User: The target is the Toprim domain of UPF0292 protein AF_0905 from Archaeoglobus fulgidus.

Target sequence: GWVVVVEGKKDVRSLRAIGVSGEIVVFTGYASTADTLKDRKVIILTDSDAKGMEIEKGLVEALKTYGKIPDVEIKRKI

Starting antibody Fv, with heavy (HC) and light (LC) chains each numbered sequentially: VH: EVQLVESGGGLVQPGGSLRLSCAASGFTIKRAAMHWVRQAPGKGLEWVASIESIADFTSYADSVKGRFTISADTSKNTAYLQMNSLRAEDTAVYYCAREKDYRFDYWGQGTLVTVSS VL: DIQMTQSPSSLSASVGDRVTITCRASQSDNDFLAWYQQKPGKAPKLLIYSVSTLQSGVPSRFSGSRSGTDFTLTISSLQPEDFATYYCQQYDFSRWTFGQGTKVEIK

Computed backbone of the complex, before any changes:
């Protein structure tokens, strides 16, 4: 199944509160997070501010090196 | 066996430049997070810069932004710190460190940079 | 940016003493906190990460804990090899911040 990547522990609690039951991973760095997720289907739900968009961009690039394309469009819709 | 070896430290005048090298072995820096952390004589640790080549990402402490540039040559498995417009307060032992999940698990022995007239 | 305030800046203690070192962070919701030991002339050594998890090979006399924004390193019974300087370190979004350090000296 899909794994959701968020920026912090507050985001995990927020997603659980609205009923998200799947696996959620907190971003801890591009290399570390990408290595953890290299064999998974990934949805990136970082904040829409400059910080969150920077994380999204970098994590997309990191996962690309493993031949993976994460979903970044779900964030745009919510 | 993971090893990190810093080089390039020395004595330089204020306003000068210096390039530090960190040769890594036992892992591939292309897929690692590499950092410089410095320690002024008798003082604490200060994070300086990071590079994650896998994401073409760099980050800098405010105290060095605009003056220092971190880079990597993945074909030589070596990270660099280009230091320009050096100031007396940049005098420190500069450590190269590998980070895994936000923590620094391997460190080099450090290279001393002295900025003095 | 996260501000780390480490206290005390130094302390004197005897072998066998319980030693407590505190870091106060400006942000309370982040468990990305590590502790390092550094001896003179050497690079820092990772002791504890994720607030309370011991790095492999670290003696069980070391422990870490948290109360709100206060993070604590405890050495339950100080040994001769524990005289060193200790640093906390926190991570928040591509920033790594160290505390000012606590020097633990022999009394």

Advisor: All structures and outcomes here come from computation, not from measurement.

User: What does HC R31M/I54V with LC D31Q do?

Advisor: HC R31 hydrogen-bonds to target T65 and Y66, HC I54 rests against target Y30, A31, A62 and T65, and LC D31 forms a salt bridge with target K9. The calculation strongly disfavors this mutant relative to the start. No reliable pose emerges, though losing both charged partners may contribute.

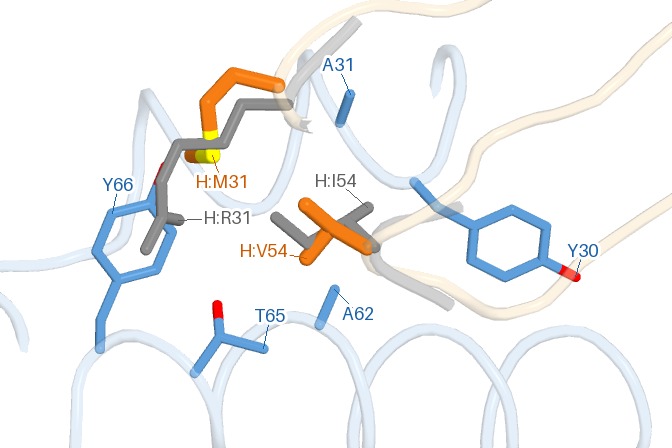
HC R31M/I54V is overlaid on the earlier pose, with old side chains gray, new ones orange, and target Y30, A31, A62, T65 and Y66 blue. These views use one predicted model apiece and draw its polar contacts as dashes; some don't hold up in repeat predictions, and the text doesn't count them.

User: And HC I54H/A55L?

Advisor: Next to HC I54 in CDR-H2, HC A55 lies against target Y30 and G58. The pair is predicted to weaken binding greatly. Its placement is uncertain; perhaps these side chains fit poorly so close to the target's helices.

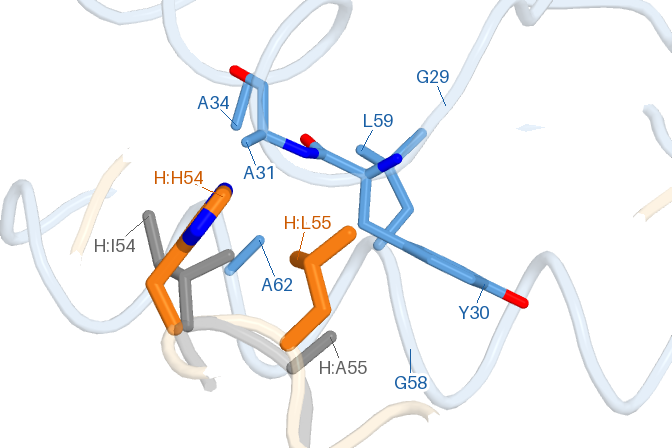
HC I54H/A55L is overlaid near target Y30, G58 and A62.

User: What about HC E52D with LC D92Y/F93W?

Advisor: HC E52 hydrogen-bonds to the backbone of target Y30 and A31. In CDR-L3, LC D92 has no stable contact, while LC F93 meets target K51. This mutant is far inferior by the score. There is no dependable structure, but the shorter aspartate might not reach that backbone.

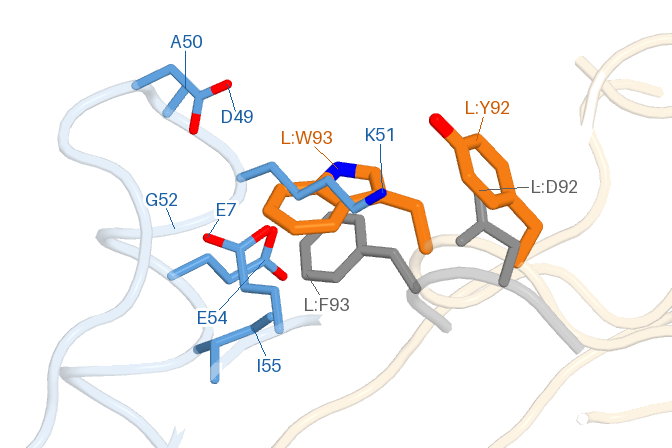
LC D92Y/F93W is overlaid near target K51, E54 and I55.

User: And LC F93W alone?

Advisor: Replacing only the phenylalanine against target K51 is expected to help, and this mutant becomes the incumbent. Tryptophan keeps that contact and adds target F27, E54 and I55, probably because its larger ring covers more surface. The previous loss therefore seems to involve HC E52D, LC D92Y or both.

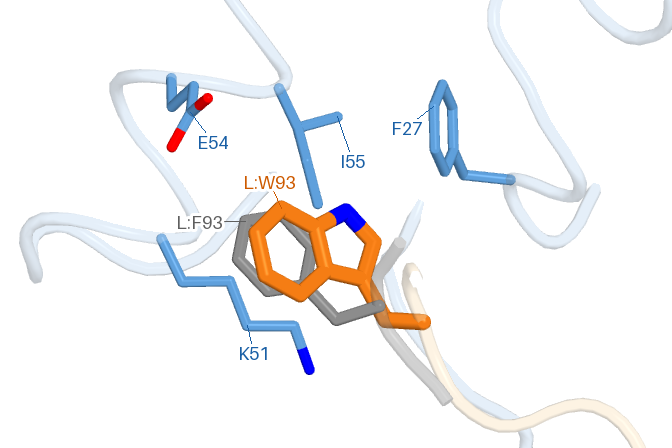
LC F93W is shown with target F27, K51, E54 and I55.

User: How does HC E99D/D101G with LC W93Y compare?

Advisor: In CDR-H3, HC E99 grazes target T28 and HC D101 hydrogen-bonds to target T28 and S32; LC W93 covers the patch just described. The calculation favors the combination, so all three mutations carry forward.

Each mutated residue touches less: HC D99 has no stable partner, HC G101 only grazes the target, and LC Y93 retains target K51. HC R31 also loses its bond to the target T65 backbone, and LC D29 its salt bridge to target R13. However, HC Y102 now settles on target T28 and G29, bonding to the latter's backbone. Glycine may let the loop reseat, but no mutation is isolated.

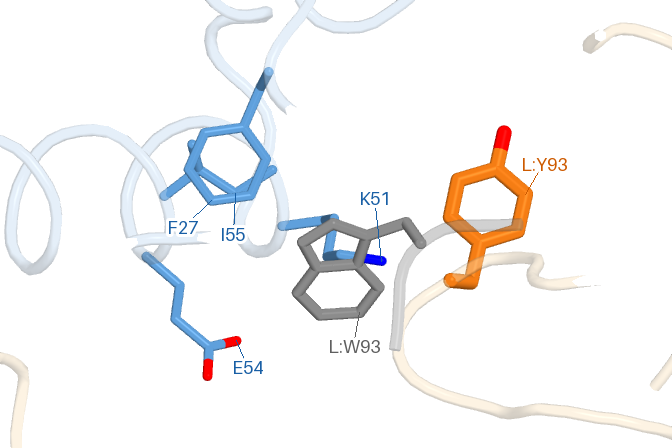
LC W93Y is shown with target F27, K51, E54 and I55.

User: What of HC Y102R with LC D29Y/S94A?

Advisor: HC Y102 sits on target T28 and G29, LC D29 touches target K10, and LC S94 brushes target K51. The score is essentially unchanged, so the incumbent stays. HC R102 bonds to the target T28 backbone, while neither new LC residue holds a contact. Those LC contacts may matter little.

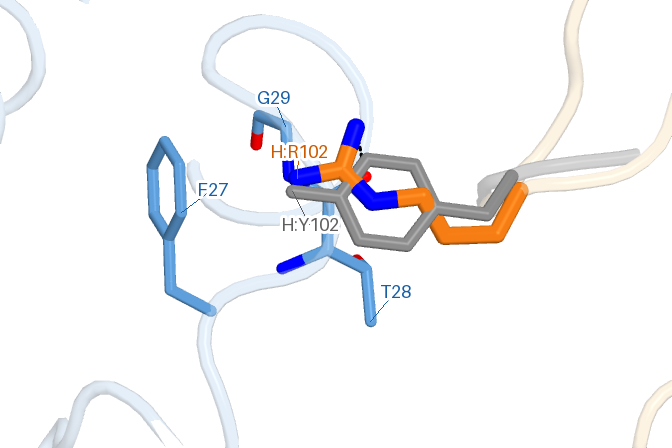
HC Y102R appears beside target F27, T28 and G29.

User: And HC F57Y/G101P?

Advisor: HC F57 leans on target Y30, and HC G101 skims target T28 and S32. This is expected to hurt badly. No trustworthy pose results; proline may restrict CDR-H3, or the added hydroxyl may fit poorly.

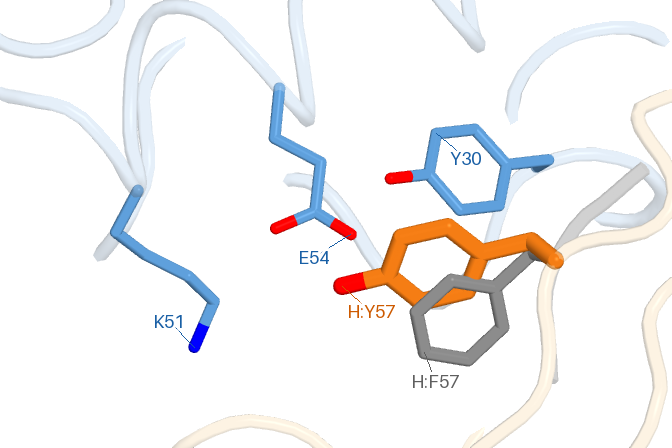
HC F57Y is overlaid near target Y30, K51 and E54.

User: What does HC I54G do?

Advisor: The isoleucine spans target Y30, A31, A62 and T65. Removing its side chain is predicted to weaken binding sharply. The complex cannot be placed confidently, suggesting that nonpolar bulk here anchors the binder, although glycine could also loosen the loop.

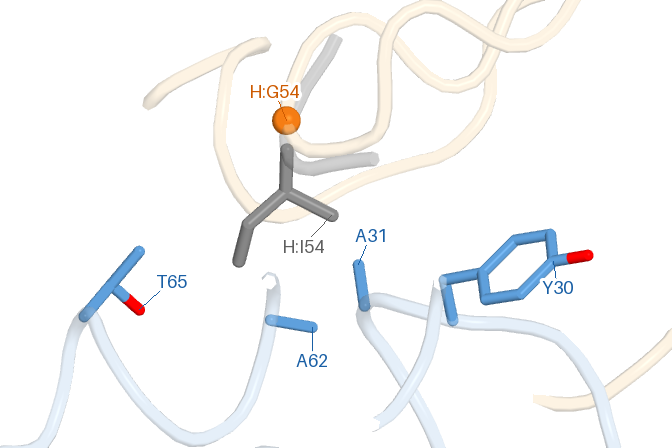
HC I54G is overlaid near target Y30, A31, A62 and T65.

User: How about HC G101D/Y102H?

Advisor: HC G101 lightly touches target T28 and S32, and HC Y102 bonds to the target G29 backbone. The mutant is inferior by the score. Histidine bonds to the target T28 backbone instead, and aspartate merely grazes target S32. Restoring the charge without its original hydrogen bonds may be costly.

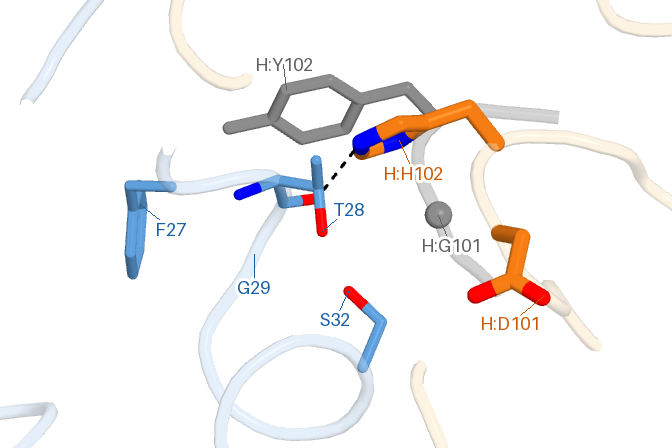
HC G101D/Y102H appears with target T28, G29 and S32.

User: And HC G101P with LC S94H?

Advisor: Both original residues make only glancing contact, HC G101 with target T28 and S32, LC S94 with target K51. The calculation heavily disfavors the pair and gives no reliable pose. Both mutants containing HC P101 fare badly, which casts suspicion on its rigid backbone without isolating it.

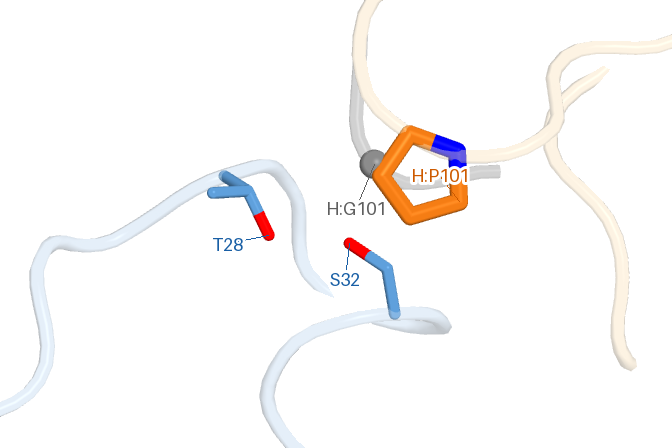
HC G101P is shown near target T28 and S32.

User: What happens with HC E52I/G101Y?

Advisor: HC E52 holds the backbone of target Y30 and A31, while HC G101 skims target T28 and S32. Predicted binding is much weaker. The geometry is uncertain, but isoleucine cannot make glutamate's hydrogen bonds, and tyrosine may crowd CDR-H3.

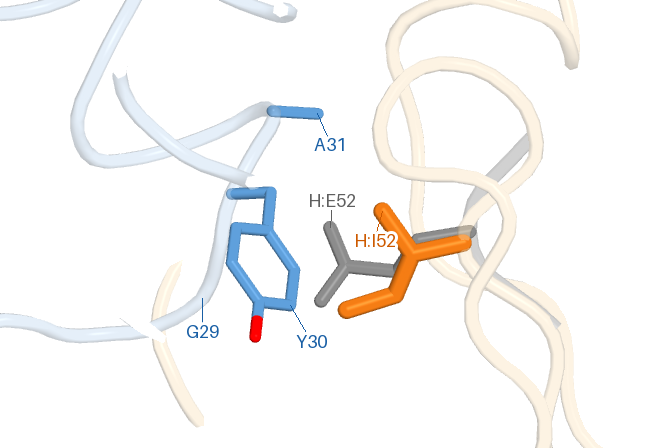
HC E52I is overlaid near target G29, Y30 and A31.

User: And HC A55P/Y102P?

Advisor: HC A55 contacts target Y30 and G58, and HC Y102 contacts target T28 and G29. This mutant is superior by the score and becomes the incumbent.

HC P55 keeps alanine's partners, whereas HC P102 only brushes target T28. HC I54 shifts from target Y30 and A31 toward E61, HC R31 regains the target T65 backbone, and LC D29 pairs with target R13 again. The prolines may hold their loops in suitable shapes, though their contributions cannot be separated.

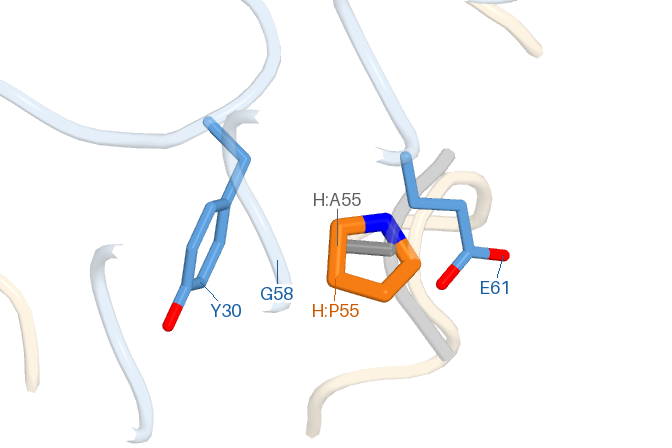
HC A55P appears with target Y30, G58 and E61.

User: What about LC Y93F?

Advisor: The tyrosine now lies against target F27, K51 and I55. The calculation shows no real preference, so LC Y93 stays. Phenylalanine keeps the same partners, suggesting that the ring matters more than the hydroxyl in this pose.

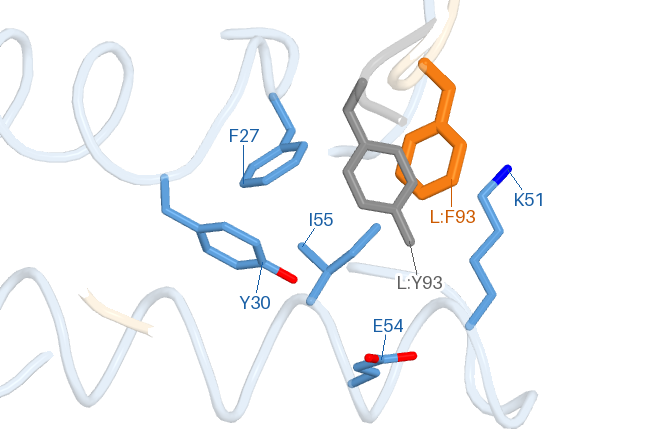
LC Y93F appears with target F27, Y30, K51 and I55.

User: And HC A33Y?

Advisor: This CDR-H1 alanine just reaches target A31. The mutation is expected to hurt severely. No dependable pose remains, possibly because the position has no room for an aromatic ring.

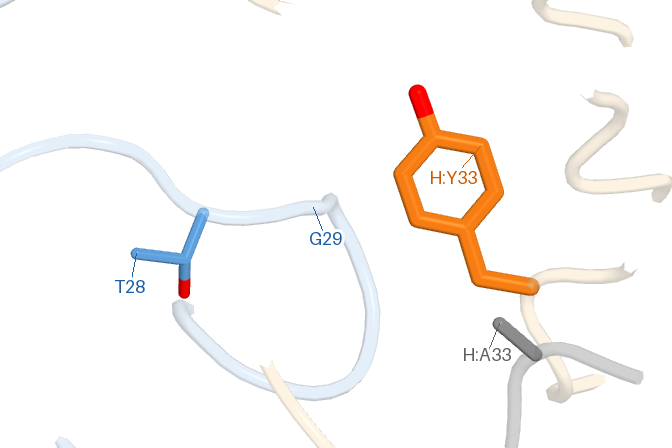
HC A33Y is shown near target T28 and G29.

User: How does HC P55S/F57W fare?

Advisor: Both residues rest on target Y30, and HC P55 also meets target G58. The calculation disfavors the change. Those contacts persist, and serine adds a bond to the target G58 backbone, but HC I54 shifts back and HC R31 loses the target T65 backbone. Lost rigidity or the larger ring may outweigh the new bond.

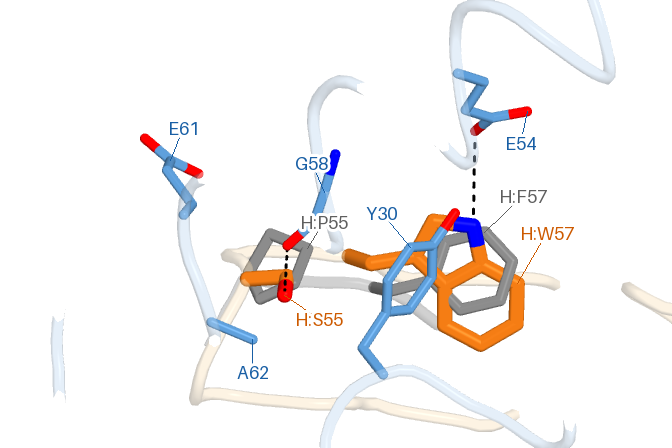
HC P55S/F57W appears with target Y30, G58 and E61.

User: What about LC D29E/S94P?

Advisor: LC D29, in CDR-L1, touches target K10 and pairs with target R13; LC S94 now has no lasting contact. The pair is predicted to strengthen binding and carries forward.

LC E29 only grazes target K9, and LC P94 holds no contact, so their own interactions do not explain the gain. However, LC Y93 now rests on target Y30 and hydrogen-bonds to it, perhaps positioned by the adjacent proline, though neither mutation is tested alone.

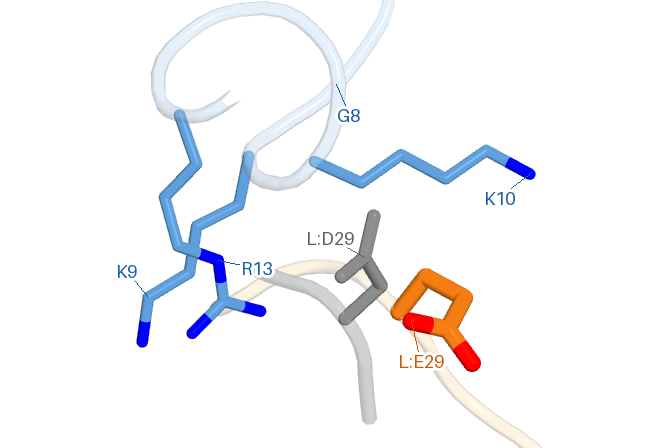
LC D29E is shown with target K9, K10 and R13.

User: And HC R31N/P55Q/G101L?

Advisor: HC R31 bonds to target T65 and Y66, HC P55 fits against target Y30, G58 and E61, and HC G101 skims target T28 and S32. By the score, the mutant is far inferior. Without a reliable pose, shortened reach, lost rigidity and crowding all remain possible causes.

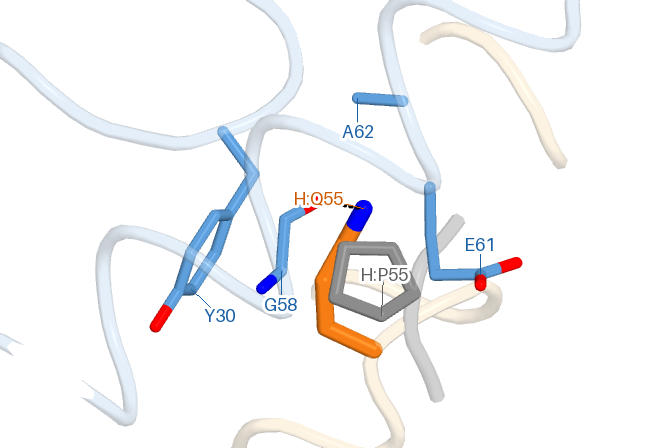
HC P55Q appears near target Y30, G58, E61 and A62.

User: What does HC G101A with LC F32H do?

Advisor: HC G101 brushes target T28 and S32, while LC F32 covers target V26 and T28. This is expected to hurt, and the incumbent stays. Histidine keeps the same partners, alanine reaches target D35 and T36, and HC K100 gains a salt bridge to target D35. Yet HC P102 no longer sits against target T28, and LC Y93 loses its bond to target Y30. A shifted loop or the more polar ring may be responsible.

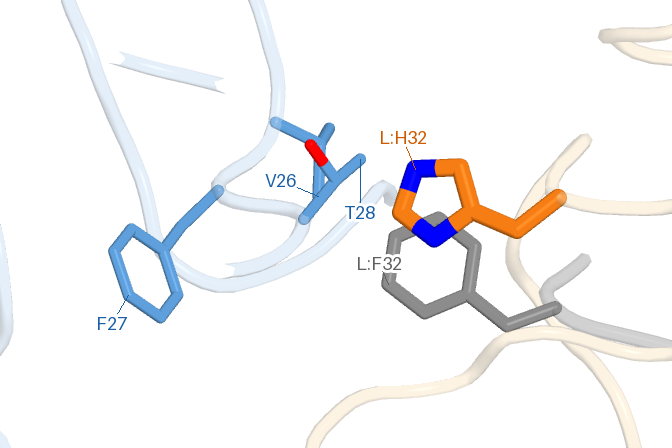
LC F32H is shown with target V26, F27 and T28.

User: Which design is best overall, and what does this target want?

Advisor: The best carries HC A55P/E99D/D101G/Y102P and LC D29E/F93Y/S94P. It is far superior to the start by the score, with a confidently predicted interface.

Final sequence: VH: EVQLVESGGGLVQPGGSLRLSCAASGFTIKRAAMHWVRQAPGKGLEWVASIESIPDFTSYADSVKGRFTISADTSKNTAYLQMNSLRAEDTAVYYCARDKGPRFDYWGQGTLVTVSS VL: DIQMTQSPSSLSASVGDRVTITCRASQSENDFLAWYQQKPGKAPKLLIYSVSTLQSGVPSRFSGSRSGTDFTLTISSLQPEDFATYYCQQYDYPRWTFGQGTKVEIK

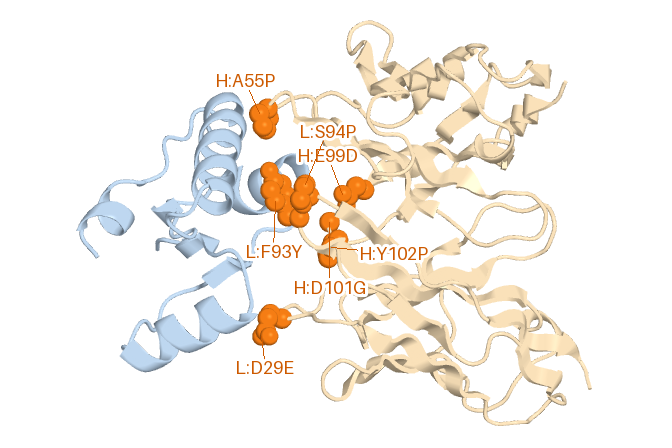
The whole final complex shows the target in pale blue, the binder in pale orange, and side chains changed from the start as orange spheres.

The predictions favor long polar side chains at two sites: HC R31 for target T65 and Y66, and HC E52 for the backbone of target Y30 and A31. They favor nonpolar packing from HC I54, P55 and F57 across target Y30 and the helix bearing G58, E61, A62 and T65.

The preferred design also places aromatic LC F32 and Y91 against target T28, and acidic LC D31 by target K9. An aromatic at LC 93 covers target F27, K51 and I55, with the final tyrosine also bonding to target Y30 and E54. Glycine at HC 101 and prolines at HC 55, HC 102 and LC 94 may shape the loops, although each arrives alongside other mutations.

The predictions argue most directly against stripping the HC I54 side chain or putting a bulky ring at HC 33. Combined mutants also caution against replacing HC R31 or E52, lengthening HC 55, or placing proline or a large side chain at HC 101.